Side-chain replacements in a nanobody against a flavin reductase like domain-containing protein

A protein surface that mixes charged, polar and nonpolar groups poses a problem of balance: a binder must cover the nonpolar parts while compensating the others for the water they lose. The site considered here, on a flavin reductase like domain-containing protein from leotiomyceta, spreads such a mixture over strands, loops and part of a helix. All structures and binding outcomes below come from computation, and none from experiment.

Target sequence: MHHQISPAILYWGTPVVLITSENEDGTSNIAPMSSAWWLGDRSMIGLGSSAQTTKNIIRTQQCVLNLPSEDMTAHVNSLARTTGANPVNAWKESAGYRFVKDKFAHAKLTPQPSDLVSPSRIQECPVHMEAELTEATGLMKDSPSEKGTIFAMELKILRVHVEDELRLGGYANRIDSEKWQPLIMCFSEFYGMGKTKLVPSRLSEIDEEAYRSRPPKAPATQIATDNEEKYVLISEKHGGSRELV

Starting nanobody: QVQLVETGGGLVQPGGSLRLSCTASGFKFKHKWMNWVRQAPGKGLEWLSLIKNIGGDTSYADSVKGRFTISRDNAKNTLYLQMNSLQPDDTAVYFCARQNLIKIDPTDEPFDHWGQGTQVTVSS

Backbone model:
Amino acid sequence: MHHQISPAILYWGTPVVLITSENEDGTSNIAPMSSAWWLGDRSMIGLGSSAQTTKNIIRTQQCVLNLPSEDMTAHVNSLARTTGANPVNAWKESAGYRFVKDKFAHAKLTPQPSDLVSPSRIQECPVHMEAELTEATGLMKDSPSEKGTIFAMELKILRVHVEDELRLGGYANRIDSEKWQPLIMCFSEFYGMGKTKLVPSRLSEIDEEAYRSRPPKAPATQIATDNEEKYVLISEKHGGSRELV
Amino acid sequence: QVQLVETGGGLVQPGGSLRLSCTASGFKFKHKWMNWVRQAPGKGLEWLSLIKNIGGDTSYADSVKGRFTISRDNAKNTLYLQMNSLQPDDTAVYFCARQNLIKIDPTDEPFDHWGQGTQVTVSS
């Protein structure tokens, strides 16, 4: 028997992401979130419009998505109710947030240089995805007082880094799903996956290369270039003719 | 104060070439996608080309693909458009424009800042 309810939050179980983004002074901010999903070479993330992470991503059009493993709860918890914004806005102040300038030191995390983007990767996270912003869509358009208070951001994943132990034996570009132990957020609490694989999925009968929307990227050492002007990526067409005044 | 200033326009014969420049100031040029747009006499605006901030990815309208090349020099805060094989119907005012990736309303403009434009005239 189902009950009709009206919950204040709808977080049914999603991976935790530590987003690194570049501050105005060139240092890297870190913010935990879990409103993220992936399809193809893209990620969609949801962020409040007033967040320092949001401002940084809109300004620089780049970030890194760092995925913590389930054993990293202490690092992630140390970031709770911290902000890279100074001064702290009124809502965050009333919720107990405080400004922290050096999020890496505060969380006992180690910055690692990125290949293509300016924000640092988080060394302790087993997975890093360097990303560029391709669109930021203001949500809540059907509610005039809330319009644009949340952004859905499309990110193109430019580079994926994984700890070697997560790779499936015999494959350069595959993850062993039995070794990846993500940290999960469910209704404001932390969980792990709990069990290794439950049963074989019939979807796994399809070779995952059938879903590839682009050729695999070359190893980082072959593509590592001065990102100011010498690097050219082939990508899909963007935009179109628009009538302007 | 964001400024975009186009230069390099002029008169050229059919089949000729021109290189346009757009010098940017008042923002971090290397962070932003940049575009070229033109307006022929008595006609609406036509998007021509885009260059992204990372990796140098480019896109072109079908009308100019293969003839025009967009590029950027982030050290000089300058956007370029190399135009080859010019024809009389390429005659227009050419603008550089900064991409707006923020979409709150359906009517939001795709470009948030424009230069004043530079005239290109292709005639015998």
């Amino acid at each position: 028997m189902h009950h009709q309810i009206s919950p204040a939050i709808l977080y049914w179980g999603t991976p935790v992401v530590l987003i690194t983004s570049e501050n105005e002074d060139g240092t890297s901010n870190i913010a935990p979130m879990s409103s993220a999903w992936w399809l193809g070479d893209r990620s969609m993330i949801g962020l409040g419009s007033s967040a320092q992470t949001t401002k940084n991503i809109i300004r620089t059009q780049q970030c890194v998505l760092n995925l913590p493993s389930e054993d990293m709860t202490a690092h992630v918890n140390s970031l709770a109710r911290t902000t890279g914004a100074n001064p702290v806005n009124a809502w965050k102040e009333s919720a107990g947030y405080r400004f922290v300038k050096d999020k890496f030191a505060h969380a006992k995390l180690t910055p690692q240089p990125s290949d293509l983007v300016s924000p640092s990767r988080i060394q302790e996270c087993p997975v890093h995805m360097e990303a560029e912003l391709t669109e930021a869509t203001g949500l809540m358009k059907d509610s005039p007082s809330e319009k644009g208070t949340i952004f859905a951001m499309e990110l193109k994943i430019l580079r994926v880094h994984v700890e070697d132990e997560l790779r499936l034996g015999g494959y350069a570009n595959r993850i062993d799903s039995e070794k990846w132990q993500p940290l999960i957020m469910c209704f404001s609490e932390f969980y792990g996956m709990g069990k290794t694989k439950l049963v074989p999925s019939r979807l796994s009968e399809i070779d995952e290369e059938a879903y590839r929307s682009r050729p695999p990227k070359a190893p980082a050492t072959q593509i590592a270039t001065d990102n100011e002007e010498k690097y050219v990526l082939i990508s899909e067409k963007h935009g179109g003719s628009r009538e302007l005044v | 104060q964001v400024q975009l200033v186009e230069t390099g326009g002029g008169l050229v014969q059919p089949g000729g070439s021109l290189r346009l420049s757009c010098t940017a100031s008042g923002f971090k040029f290397k962070h932003k996608w940049m575009n070229w747009v033109r307006q022929a006499p008595g006609k609406g605006l036509e998007w021509l080309s885009l260059i992204k901030n990372i990796g140098g990815d480019t896109s072109y309208a079908d009308s100019v693909k293969g003839r025009f090349t967009i590029s950027r020099d982030n050290a000089k805060n300058t956007l370029y458009l190399q135009m080859n094989s010019l024809q009389p119907d390429d005659t227009a005012v050419y603008f550089c424009a900064r991409q707006n990736l923020i979409k709150i309303d359906p009517t939001d403009e795709p470009f948030d800042h424009w230069g004043q434009g530079t005239q290109v005239t292709v005639s015998s």

Numbering is sequential along each chain, with no antibody scheme applied. Each variant is made from and compared with the current lead, initially the starting nanobody.

Q99M replaces a CDR3 glutamine that has no persistent contact with the target. It renders the binder neither more nor less potent in the prediction. The pose shifts, but methionine also finds no lasting partner, which may explain the tie. Gln99 stays.

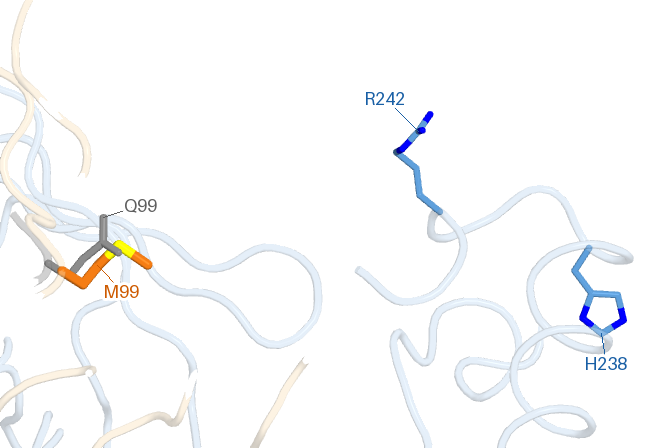
Q99M near target His238 and Arg242, with the old side chain gray, the new one orange and target residues blue. In every panel, a dashed line is a polar contact in that particular model; the discussion ignores those that don't recur across predictions.

I54H changes a CDR2 isoleucine that rests against target Gln62 and Leu158. This variant is predicted to bind far worse and is set aside. No reliable pose emerges, but a flat, polar imidazole plausibly fits poorly where an aliphatic group meets the target leucine.

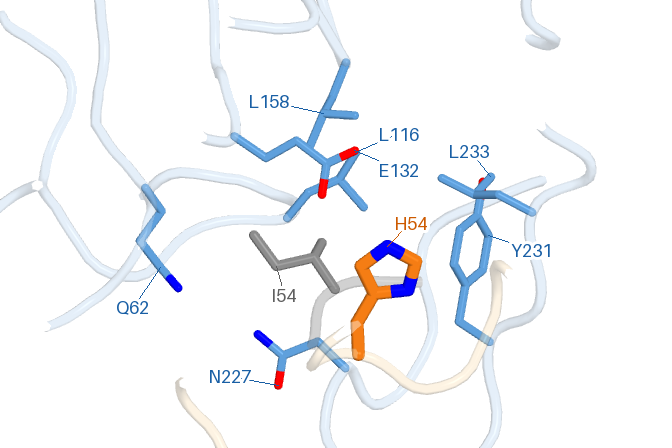
I54H overlaid on the earlier pose, with target residues including Gln62, Leu116 and Leu158.

L50T+L101Y alters Leu50 in CDR2, which has no stable target contact, and Leu101 in CDR3, which lies against target Gln61, Leu133 and Thr134 and forms a backbone hydrogen bond with Ala136. The variant is a far worse predicted binder than the current lead and is dropped. It cannot be placed with confidence. Tyrosine may be too bulky here, although the two replacements cannot be separated.

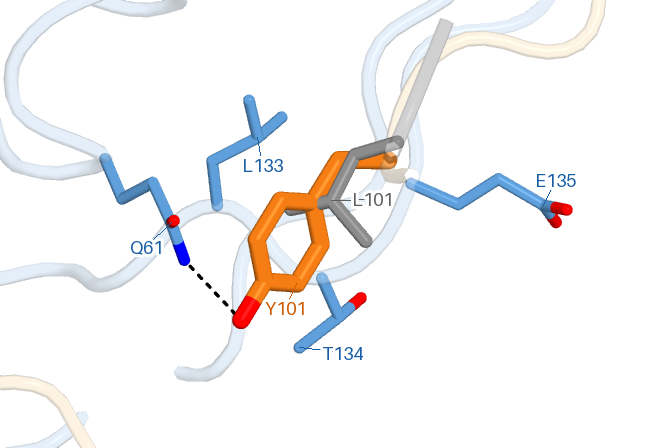
L101Y with target Gln61, Leu133, Thr134 and Glu135.

G55L adds a side chain at a CDR2 glycine with no regular target partner. Against the current lead, it wins on predicted affinity and is carried forward. In a shifted pose, Leu55 meets target Leu116, and the neighbouring binder Ile54 gains contact with target Glu132. The benefit probably comes from burying more nonpolar surface.

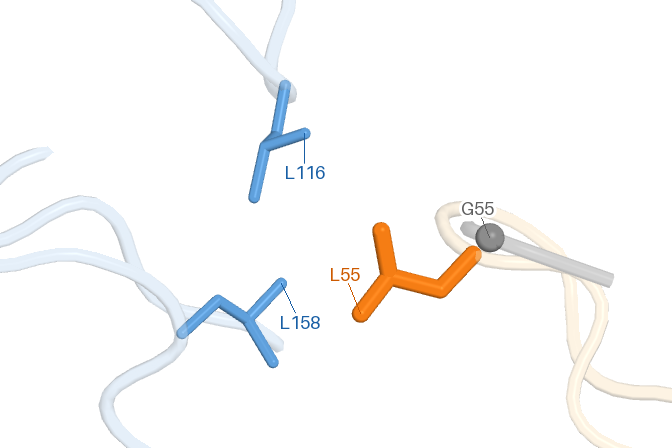
G55L with target Leu116 and Leu158, the old binder overlaid on the new pose.

L101A shortens the leucine lying against target Gln61, Leu133 and Thr134. It renders the binder far less potent in the model, so leucine stays. No dependable pose results. As the only replacement, it points to the importance of this side chain, whose surface a methyl group presumably cannot supply.

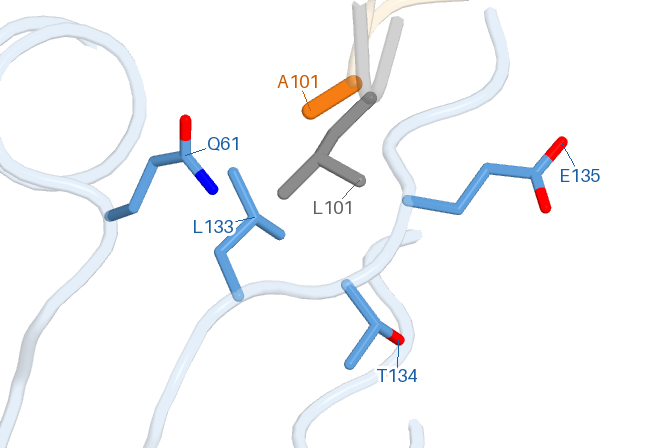
L101A with target Gln61, Leu133, Thr134 and Glu135.

I54V+F111I changes Ile54, now touching target Gln62, Leu116, Val117, Glu132 and Leu158, and CDR3 Phe111, which touches target Asn227 and Tyr231. The variant is expected to bind far worse and is not kept. The pose moves, Val54 no longer reaches target Glu132, and Ile111 holds no lasting contact. Reduced packing at either position could be responsible.

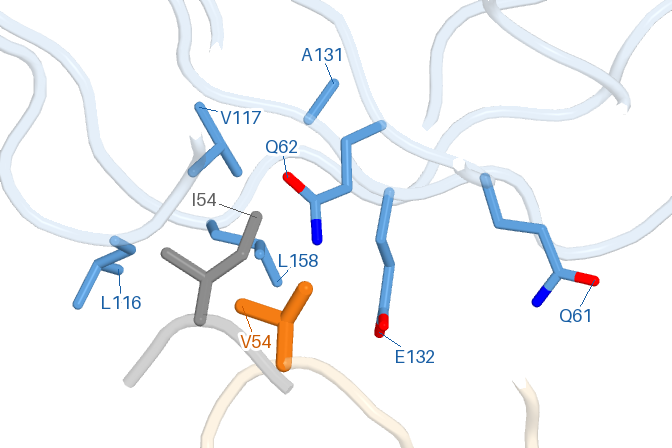
I54V with target residues including Gln62, Leu116, Val117, Glu132 and Leu158.

S59K+L101G replaces CDR2 Ser59, which hydrogen-bonds to the backbone of target Ala220, and removes the Leu101 side chain from target Gln61, Leu133 and Thr134. The result is a far worse computed binder, and the current lead stands. Its pose is uncertain. Given L101A, lost leucine packing could suffice as an explanation, leaving the effect of Lys59 unknown.

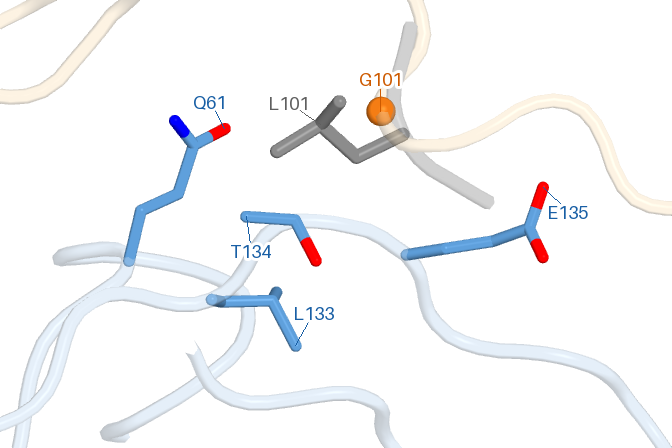
L101G overlaid on the earlier pose, with target Gln61, Leu133, Thr134 and Glu135.

I102V+E109P changes two CDR3 residues: Ile102, which contacts target Ile58 and Phe151, and Glu109, which has no steady partner. The variant wins on modelled affinity and becomes the current lead. Val102 keeps both contacts, while the pose shifts and binder Phe111 leaves target Tyr231. Pro109 does not engage the target and might stiffen the loop, but the contacts do not explain the gain.

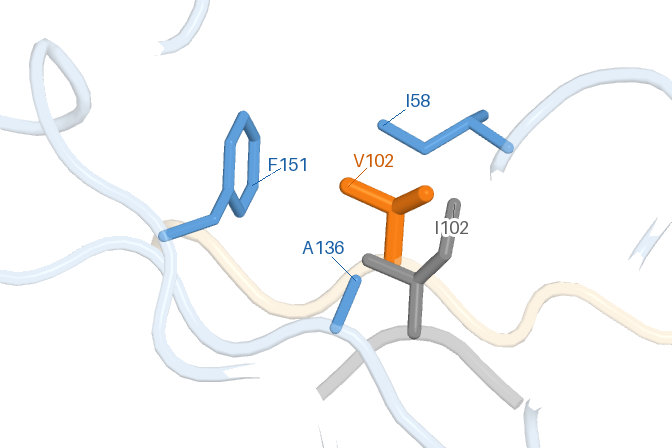
I102V with target Ile58, Ala136 and Phe151.

N53L replaces a CDR2 asparagine that only grazes target Thr60, Gln61, Gln62 and Glu132. It lowers the binder's predicted potency and is discarded. Leucine grazes the same residues, but the pose shifts. Binder Lys32 loses its hydrogen bond to the target Arg59 backbone, Lys52 its salt bridge to target Glu132, and Ile54 its contact with target Val117. A nonpolar group in this polar spot may displace its neighbours.

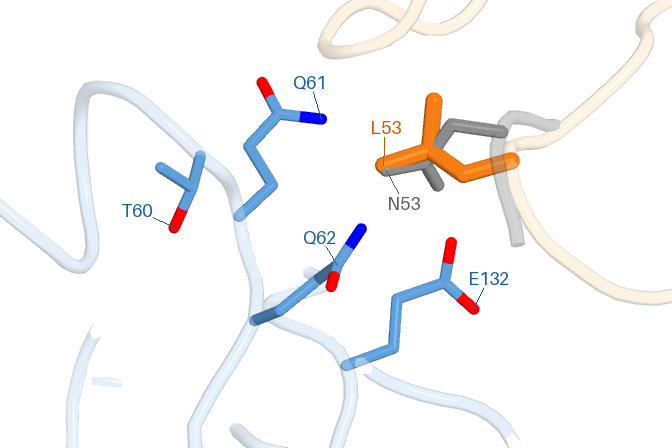
N53L with target Thr60, Gln61, Gln62 and Glu132.

W33Q replaces the CDR1 tryptophan that sits against target Thr134. This variant is computed to bind worse, so tryptophan remains. Glutamine only brushes target Gln61 and Leu133, and in the altered pose binder His31 loses its backbone hydrogen bond to target Gln61. The broad indole probably provides packing that also steadies the loop.

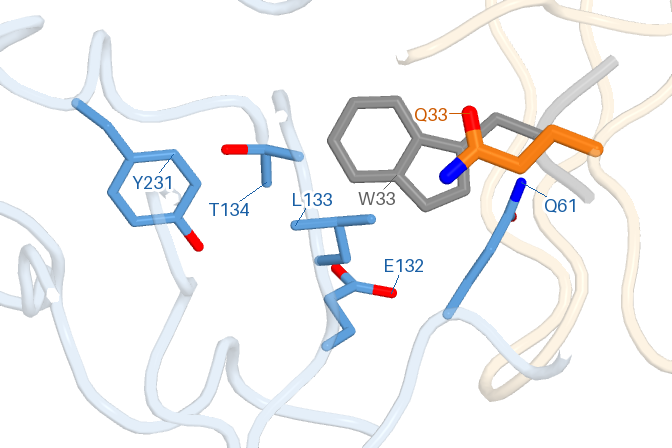
W33Q with target residues including Gln61, Glu132, Leu133 and Thr134.

L101N puts an amide of similar size in place of the leucine touching target Gln61, Leu133 and Thr134. The variant is a worse predicted binder than the current lead and is not retained. Asn101 keeps the backbone bond to target Ala136 and hydrogen-bonds to target Gln61 and the Thr134 backbone. However, it packs only against Gln61, to which binder His31 loses its bond. The new polar bonds apparently do not repay the lost interactions and the cost of desolvation.

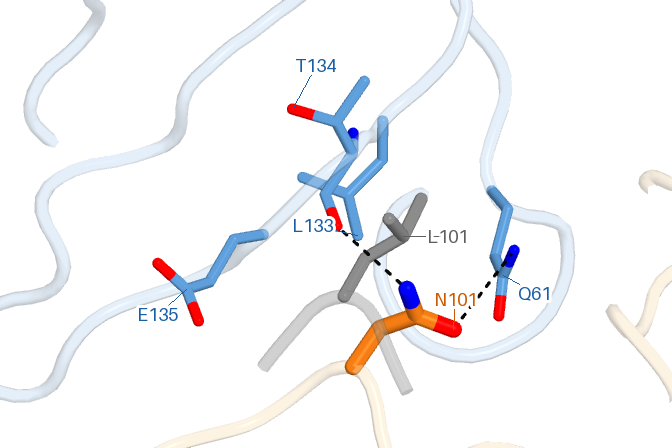
L101N with target Gln61, Leu133, Thr134 and Glu135.

N53S+D57E changes Asn53, in light contact with target Thr60, Gln61, Gln62 and Glu132, and CDR2 Asp57, which lies near the like-charged target Asp226. The pair wins on predicted affinity, and both replacements are carried forward. Ser53 makes only faint contact, Glu57 forms a salt bridge with target Lys156 despite approaching Glu132, and binder Trp33 gains packing against that glutamate. The longer acid's reach is a plausible cause, though the smaller serine may contribute.

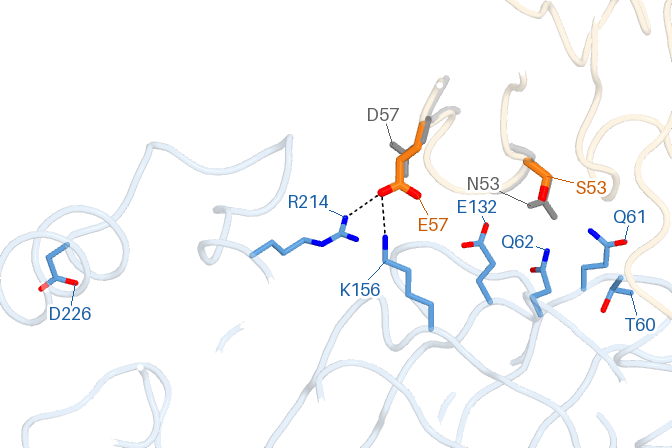
N53S+D57E with target residues including Gln61, Glu132, Lys156 and Asp226.

H31R+I54F alters CDR1 His31, which touches target Thr60 and makes a backbone hydrogen bond to Gln61, and Ile54, nestled among target Gln62, Leu116, Val117, Glu132 and Leu158. Together they render the binder far less potent in the model, and neither is kept. No trustworthy pose is available. As with I54H, a ring may not suit position 54, but arginine could also do harm.

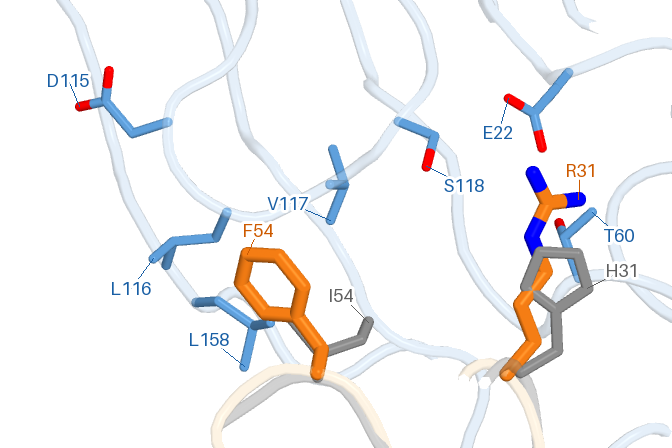
H31R+I54F overlaid on the earlier pose, with target residues including Thr60, Leu116, Val117 and Leu158.

K52T+D105E changes two salt-bridging residues: CDR2 Lys52, paired with target Glu132 though close to Lys156, and CDR3 Asp105, paired with target Lys147. The variant is predicted to bind worse and is dropped. Glu105 preserves its bridge, whereas Thr52 scarcely reaches target Glu132, which hydrogen-bonds to binder Ser53 in the shifted pose. The lost ion pair is the likelier cause, although it is not tested alone.

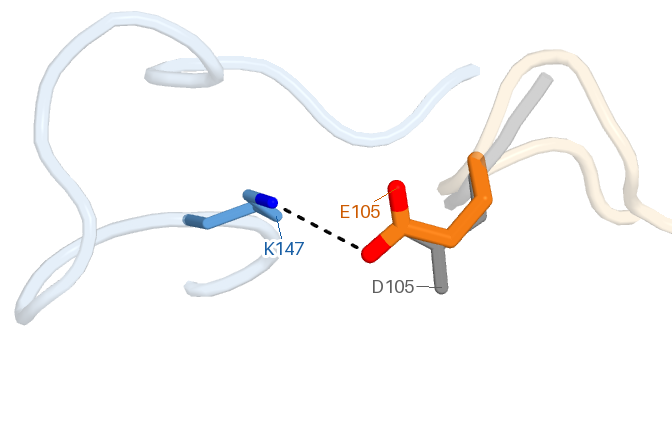
D105E with target Lys147.

K103D+D105L replaces CDR3 Lys103, which lies along target Glu135 and pairs its backbone with Ala136 and Gly138, and Asp105, the partner of target Lys147. This is a far worse modelled binder, and the current lead is unchanged. Asp103 keeps the backbone bonds and bridges to target Lys141, which also gains a backbone hydrogen bond with binder Ile104. Yet Asp103 brings negative charge beside target Glu135, Leu105 touches target Lys147 without pairing its charge, and the shifted binder loses the bridge from Lys52 to target Glu132. These electrostatic costs together probably outweigh the gains.

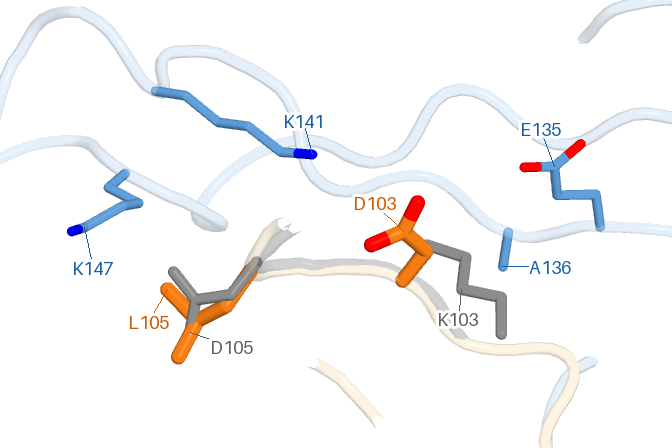
K103D+D105L with target Glu135, Ala136, Lys141 and Lys147.

V102A trims the valine that contacts target Ile58 and Phe151. Against the current lead, it loses on computed affinity, so valine stays. Alanine reaches only Ile58. As the pose moves, binder Pro106 meets target Lys141, but Lys52 loses its bridge to target Glu132 and Lys103 its packing against target Glu135. A methyl group seems too small to span both nonpolar partners.

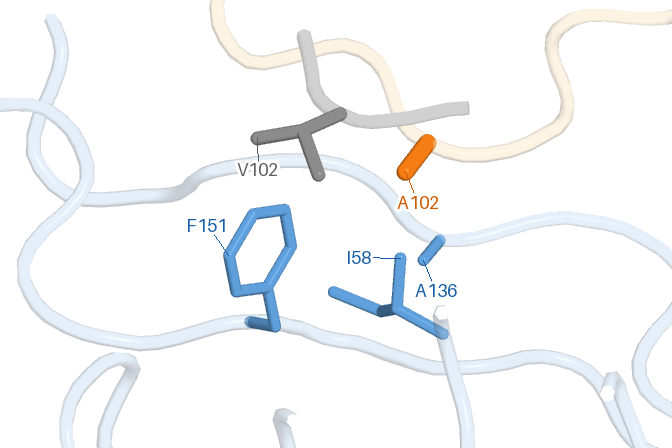
V102A with target Ile58, Ala136 and Phe151.

The best design overall carries N53S+G55L+D57E+I102V+E109P. It is predicted to bind far better than the starting nanobody, with a confidently modelled interface.

Final sequence: QVQLVETGGGLVQPGGSLRLSCTASGFKFKHKWMNWVRQAPGKGLEWLSLIKSILGETSYADSVKGRFTISRDNAKNTLYLQMNSLQPDDTAVYFCARQNLVKIDPTDPPFDHWGQGTQVTVSS

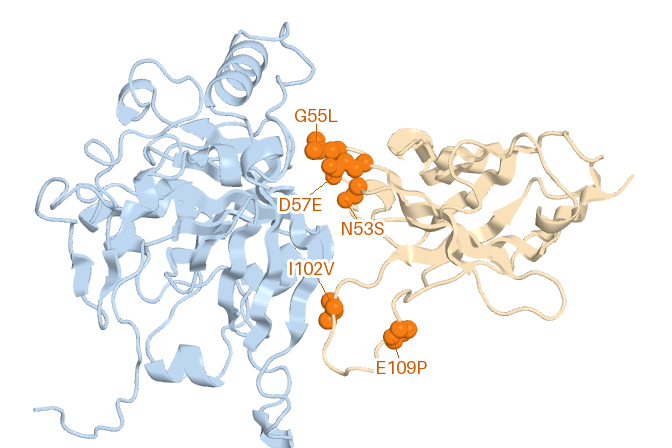
The final complex, with the target pale blue, the binder pale orange and side chains that differ from the start as orange spheres.

The predictions favor a binder whose CDR3 pairs its backbone with target Ala136 and Gly138 and surrounds those bonds with fitted aliphatic side chains: Leu101 against target Leu133 and Thr134, valine or isoleucine at 102 against target Ile58 and Phe151, and Ile104, never varied here, against target Lys147 and Phe151. In CDR2 they favor Ile54 and Leu55 on the nonpolar patch around target Leu116, and in CDR1 the large ring of Trp33 over target Thr134. The preferred charges are Lys52 for target Glu132, Glu57 for target Lys156 and an acid at 105 for target Lys147, although this evidence comes from paired replacements. The predictions disfavor a small or polar residue at 101, alanine at 102, glutamine at 33, leucine at 53 and histidine at 54. Less certainly, they also argue against valine or phenylalanine at 54, tyrosine at 101, and an acid at 103 beside target Glu135.